User: A tryptophan sits in one of the strands of this site on the bacterial flagellar assembly factor FliW. How does this 67-residue minibinder fit around it?

Target: MKRYVFIEETAYAPFLWMQSLEDPHLCFVVVNPLEFLASYQIDVKPVEIQSLELSDLSQARILSIVVVREDPALITANLQGPLIINPATCQGKQVVLLTDRYHTRHYILQEAGQLQSEAPDTRGE

Starting binder: RPPEEENRRVVEKLRQLKAATSDPEAREGFQEAIERFERGGFWAAALAAQSESPDYSVDYFREFLLR

Co-folded model of the target and the binder:
């Protein structure tokens, strides 16, 4: 069983820092995909969520792993492999969606309907 | 306000978490995160860390704390 801590700070919303407690070198940036893709749908086998003691996904917290790049237009989220978390038990796992609608590299800014927006440290001016 | 102040807030949260645990591996993880944040802030720390496996797959893990 692996343990993680999620760190949230308003200036970096909607992104969170996910830090492994067992492997100091293992950490991720994660984001709620509904923040940039309101149509995001999770299609998984019921057994995937039963192991988390969930009866349905309305009780779950959903996060996607982000790949960070120096150019903010190239930052992606893995929408095919979201993290599903039961906040009542603090248990979570990564699942692979049944649909082929999503991939592992969705450009977050393109999905949000903006082709160009600045990240805090990437302005060319 | 400047990003440095908000990076300091994240570092302070990490220091509090480190102080609250006696688990040696957890303490090391918090210290590593502190050092990465102090070096370049959230995004620079993320760029440095993701060389390790950004598409990490796990069968099961436990979420501990959200702040």

Advisor: That is target W17, which meets binder F37, F42 and A45. The binder's three helices lie against the target, while its short strand, F61 to E63, makes backbone hydrogen bonds with target K2, Y4, C90 and G92. All structures and outcomes here are computed, not measured. Each variant is compared with the baseline, the best design so far.

User: Which direction does binding move with Q50L+V58Y?

Advisor: Downward, by prediction. Binder Q50 rests against target V68 and hydrogen bonds to its backbone, while V58 only grazes target Y4 and Q94. The variant has no reliable pose. Leucine's side chain cannot make that bond, which may matter, but either mutation could be responsible.

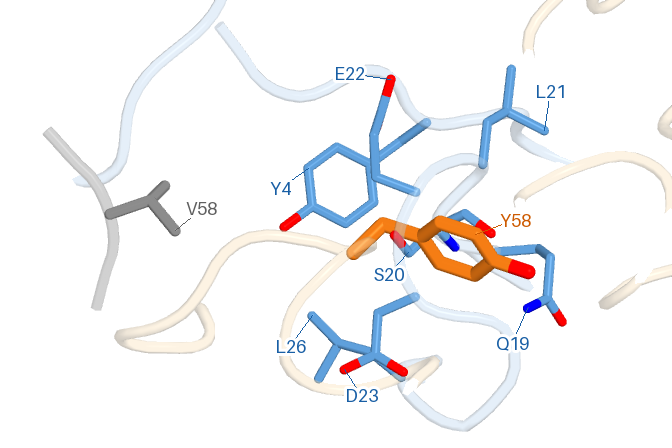
V58Y overlaid on the baseline pose near target Y4, Q19 and L21, with the old side chain gray, the new one orange and target residues blue. The close-ups each come from a single predicted structure, whose polar contacts are dashed; the text counts only contacts that most of the models share.

User: If A49E+Y60T were built, would it beat the baseline?

Advisor: Probably not; it is predicted to fall short. Binder A49 brushes target C27, and Y60 lies against target M1, L52 and Q91, hydrogen bonding to the last. The variant cannot be placed with confidence, and the effects of the added charge and the removed ring remain entangled.

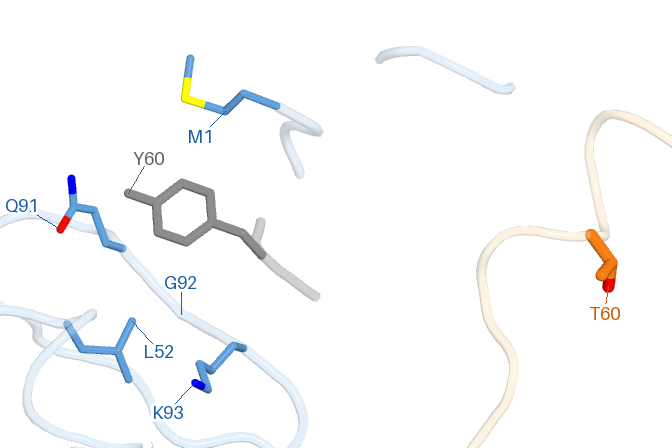
Y60T overlaid on the baseline pose near target M1, L52 and Q91.

User: Pick the word for binding with K13N+F61S: stronger or weaker?

Advisor: Weaker, as modelled. Binder K13 forms a salt bridge with target E9 and bonds to the backbone of E8. Binder F61 nestles among target Y4, F6, M18 and L83. Serine would plausibly leave that hydrophobic patch unfilled, though the new pose is uncertain and neither mutation is isolated.

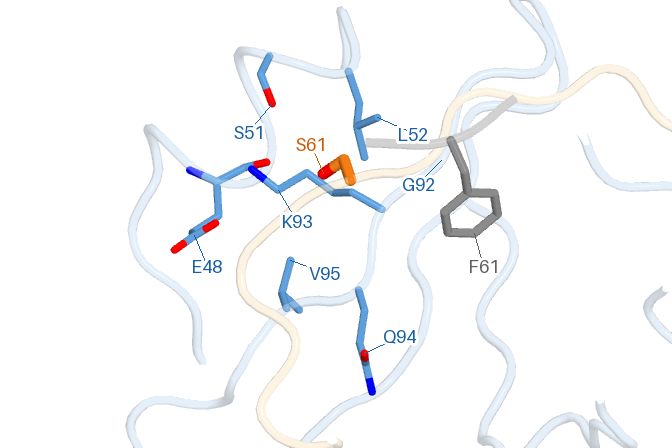
F61S overlaid on the baseline pose near target L52, G92 and K93.

User: True or false: G29I would favor binding.

Advisor: False; predicted binding is essentially unaffected. Binder G29 scarcely reaches target Q19 and P24, whereas isoleucine meets both, along with target L21, E22 and D23. Binder R36 also gains a bond to the target's P24 backbone. There seems to be room here, but filling it brings no clear benefit.

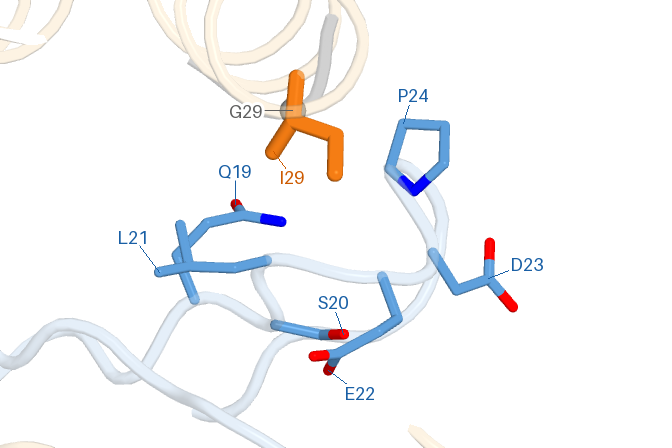
G29I beside target Q19, L21 and P24.

User: What's the binding verdict on K13E+G29V?

Advisor: Unfavorable: weaker predicted binding, with no dependable pose. Glutamate replaces the lysine paired with target E9, potentially turning attraction into repulsion. Since binder position 29 tolerates the similar isoleucine, K13E is the likelier cause, though it is not tested alone.

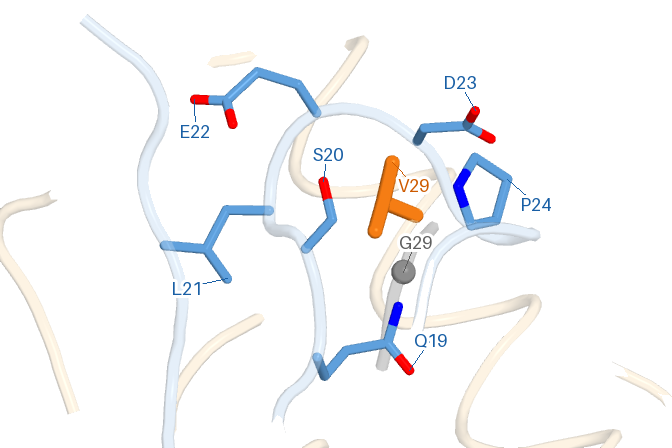
G29V beside target Q19, L21 and P24.

User: Does Q50M bind more tightly or more loosely than the baseline?

Advisor: More loosely, the prediction says, and its placement is unresolved. Methionine is about as long as glutamine but lacks the amide that bonds to the backbone of target V68. Together with the variant containing Q50L, this suggests that hydrophobic contact cannot replace that bond.

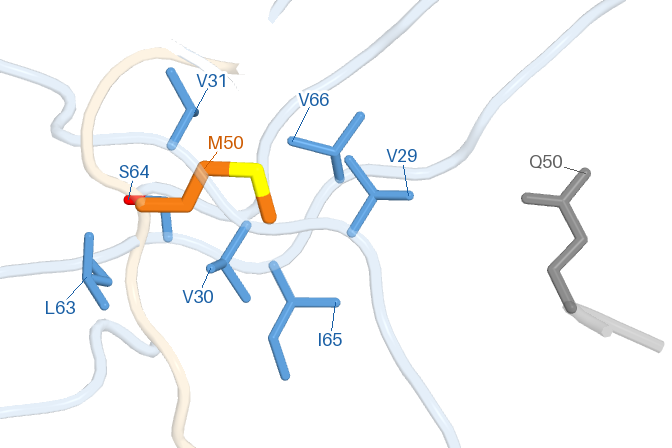
Q50M overlaid on the baseline pose near target V29, I65 and V66.

User: Which way does binding move with E63D?

Advisor: Nowhere; the prediction stays flat. Binder E63 lies against target F6 and I85 and pairs with the backbone of C90. The shorter aspartate only skims target K2, Y4 and C90, and binder Y60 and F64 lose some packing. Those losses do not explain the even result, though the negative charge is preserved.

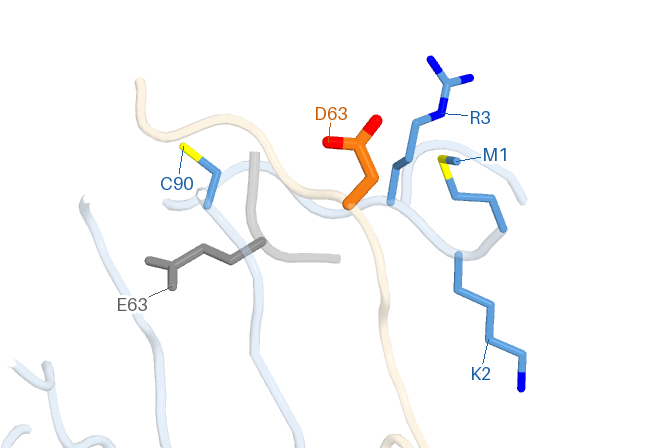
E63D near target K2, R3 and C90, with the old binder overlaid on the new pose.

User: Would F64Y, if made, outdo the baseline?

Advisor: Probably not; they are predicted to be even. Either ring lies against target R3 and V5, and the backbone bond to target Y4 persists. Tyrosine gives up target L21 and gains a backbone bond to F6, apparently a neutral trade.

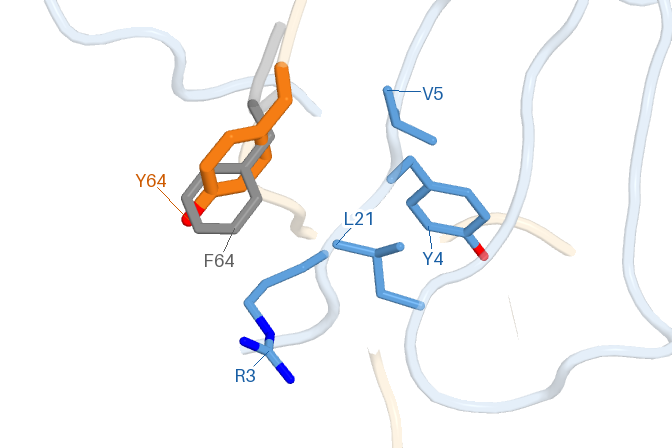
F64Y beside target R3, Y4, V5 and L21.

User: Stronger or weaker with Y56E+F64P?

Advisor: Weaker, by prediction, with no trustworthy pose. Binder Y56 originally leans on target F28, an aromatic neighbor that may suit glutamate poorly. Proline lacks a backbone NH and could disrupt the pairing of binder position 64 with target Y4. Either or both could account for the drop.

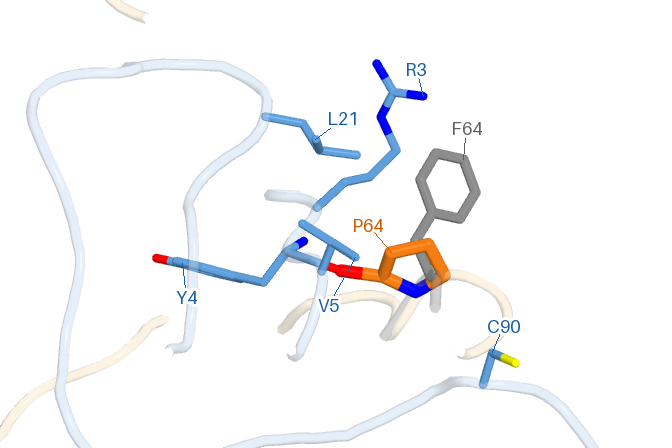
F64P beside target R3, Y4 and V5.

User: True or false: E6L would improve binding over the baseline.

Advisor: False; computed binding holds level. Binder E6 touches target A11. Leucine keeps that contact and adds packing and a backbone hydrogen bond with target Y12, while binder Y60 loses target L52. Position 6 seems to accept either a charged or a hydrophobic side chain.

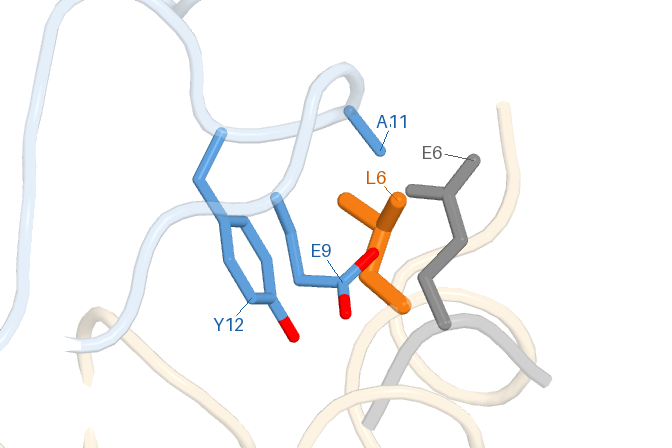
E6L beside target E9, A11 and Y12.

User: What's the verdict on F42H?

Advisor: Unfavorable: binding is expected to weaken. Binder F42, in the third helix, sits among target Y12, F15, L16, W17 and V29. The variant has no well-defined pose, but histidine is probably too polar for this aromatic and aliphatic cluster. The starting design remains the baseline.

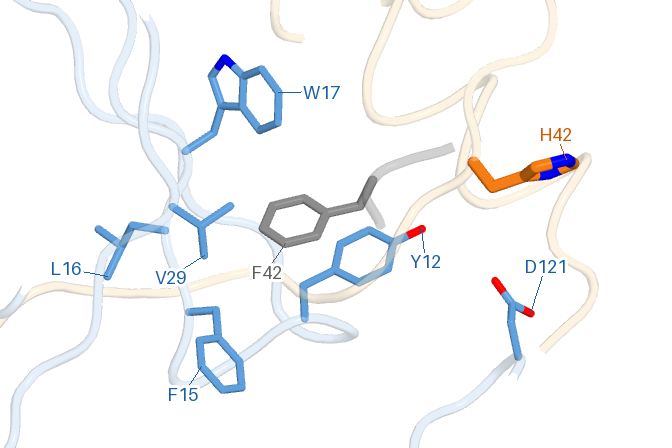
F42H overlaid on the baseline pose near target Y12, F15, W17 and V29.

User: Would D55N hold the target more tightly or more loosely?

Advisor: More tightly, as modelled, so it becomes the baseline. Binder D55, in a loop, has only a glancing contact with target N78, and asparagine has no consistent partner. Removing the charge might affect how the loop settles, but the contacts do not explain the gain.

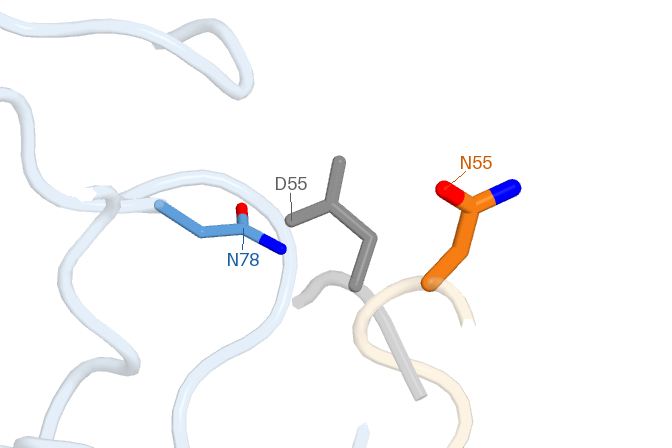
D55N near target N78.

User: In which direction does E63L take binding?

Advisor: Downward, in the prediction. In the current baseline, binder E63 has a salt bridge with target R61. Leucine retains the contacts with target F6, I85 and C90 and adds Y4, but cannot pair charges. The bridge from binder D23 to target R3 also disappears. Given that aspartate is tolerated in the starting design, negative charge may matter more here than packing.

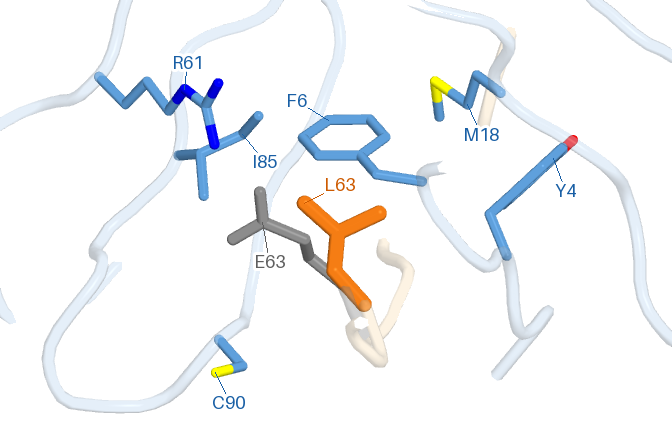
E63L among target Y4, F6, R61, I85 and C90.

User: Assuming Y56L were built, would it beat the baseline?

Advisor: Probably not; its computed binding falls short. Binder Y56 now rests on target I65, and with leucine no convincing pose emerges. Both variants that replace this tyrosine do worse, suggesting that its size or ring matters beyond simple hydrophobicity.

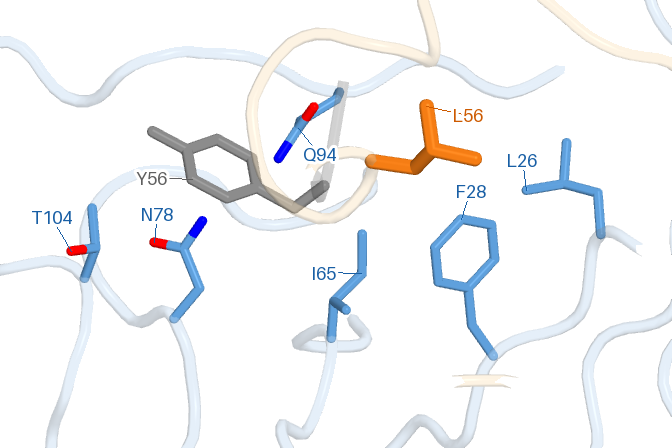
Y56L near target F28, I65 and N78.

User: Which word fits L14Y+F64E: stronger or weaker?

Advisor: Stronger, by prediction, and both mutations join D55N in the baseline. Binder L14, in the first helix, touches target I7; tyrosine instead hydrogen bonds to target W17 and Q19. Binder E64 loses the ring's packing against target R3 and V5 but keeps L21 and the backbone bond to Y4.

The first helix also trades contacts: binder K13 releases target E8 and E9, while binder R8 and R9 gain backbone bonds to target E9. Tyrosine's polar tip may help, as may an acid near target R3, but neither mutation can be credited alone.

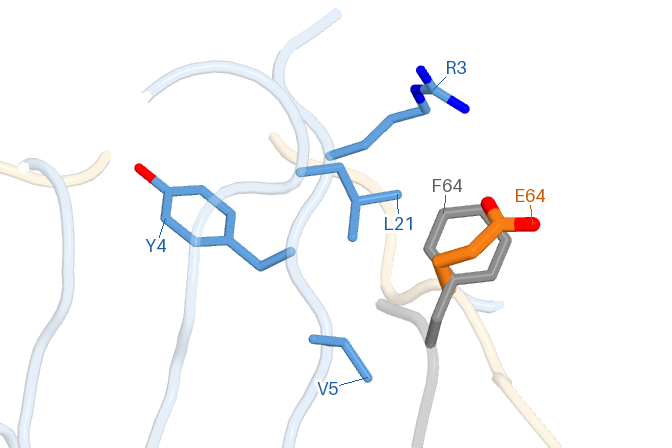
F64E beside target R3, Y4, V5 and L21.

User: True or false: V10A would favor binding.

Advisor: False; modelled binding is about unchanged, so valine stays. Binder V10 contacts target I7 and E9, and alanine keeps only I7. Elsewhere, binder S51 gains hydrogen bonds to the backbone of target H25 and C27, which may offset the loss.

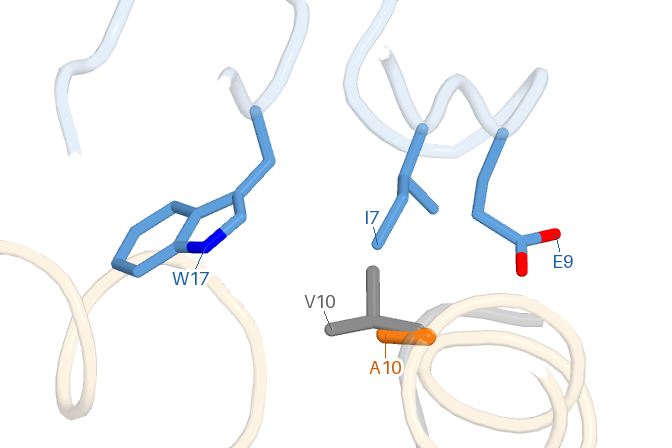
V10A beside target I7, E9 and W17.

User: What's the binding verdict on Y60D?

Advisor: Favorable: much stronger predicted binding, and it is carried forward. In the baseline, binder Y60 lies against target M1 and K93, whereas aspartate only brushes target M1, K2, G92 and K93. An acid may suit those two lysines, although no salt bridge appears.

Farther away, binder A26, W43 and A49 gain packing with target P24, V29 and W17 respectively, while binder F42 loses target F15 and binder A46 loses target V68. The benefit may therefore partly reflect a resettling of the helices.

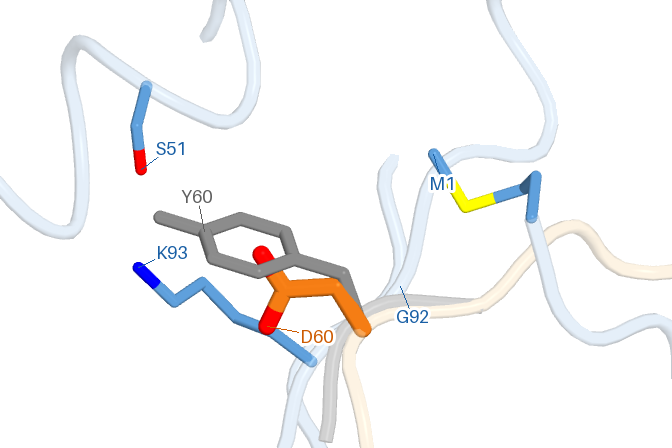
Y60D near target M1, G92 and K93.

User: Does R8K+A49W bind more tightly or more loosely than the baseline?

Advisor: Far more loosely, as computed. Binder K8 lacks the backbone bond that R8 makes to target E9. Binder A49 touches only target W17, while tryptophan also reaches P24, H25 and C27. Other contacts form too, yet binder W43 loses target V29 and binder F61 loses target L83. The bulky ring may disturb existing packing, though its effect cannot be separated from that of R8K.

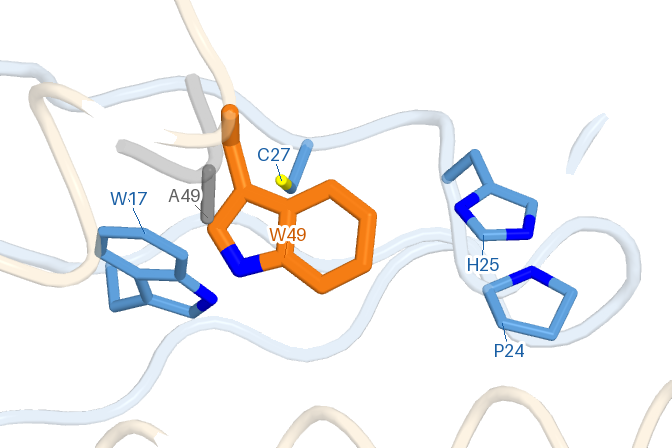
A49W beside target W17, P24, H25 and C27.

User: Which design comes out best overall?

Advisor: The one carrying L14Y+D55N+Y60D+F64E. It is predicted to bind far better than the start, with a confidently modelled interface.

Final binder: RPPEEENRRVVEKYRQLKAATSDPEAREGFQEAIERFERGGFWAAALAAQSESPNYSVDDFREELLR

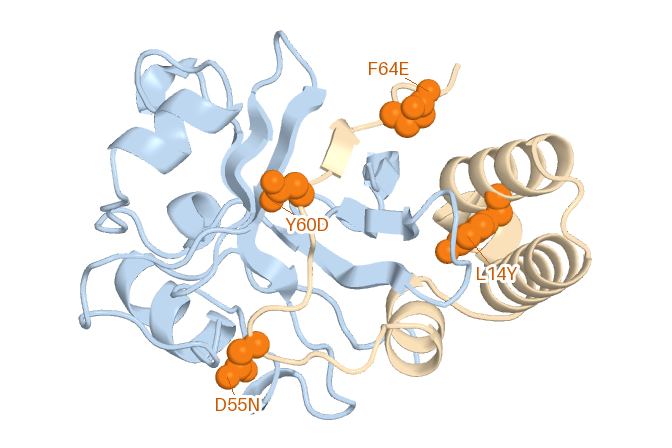
The whole final complex, with the target pale blue, the binder pale orange and side chains that differ from the start as orange spheres.

User: What does this target want from a binder?

Advisor: The predictions favor hydrophobic cover over two patches. Binder F42, supported by F37 and W43, covers the region around target Y12, W17 and V29. Binder F61 sits among target Y4, F6, M18 and L83, held in a backbone-paired strand, though it is never mutated alone.

Around these, they favor glutamine at binder position 50 to bond with the backbone of target V68, tyrosine at 56, and an acid at 63 near target R61. Aspartate at binder position 60, near the target's lysines, gives the largest predicted gain. Asparagine at 55 helps for unclear reasons, and tyrosine at 14 with glutamate at 64 helps as a pair. Binder positions 6, 10 and 29 tolerate the single mutations tried.

The predictions disfavor histidine at 42, leucine at 56, and hydrophobic replacements at 50 or 63. Paired mutations also suggest caution with bulk or charge at 49, serine at 61, proline at 64 and replacing the lysine at 13. Extra contacts alone do not reliably improve predicted binding; matching each side chain to the local chemistry appears to matter more.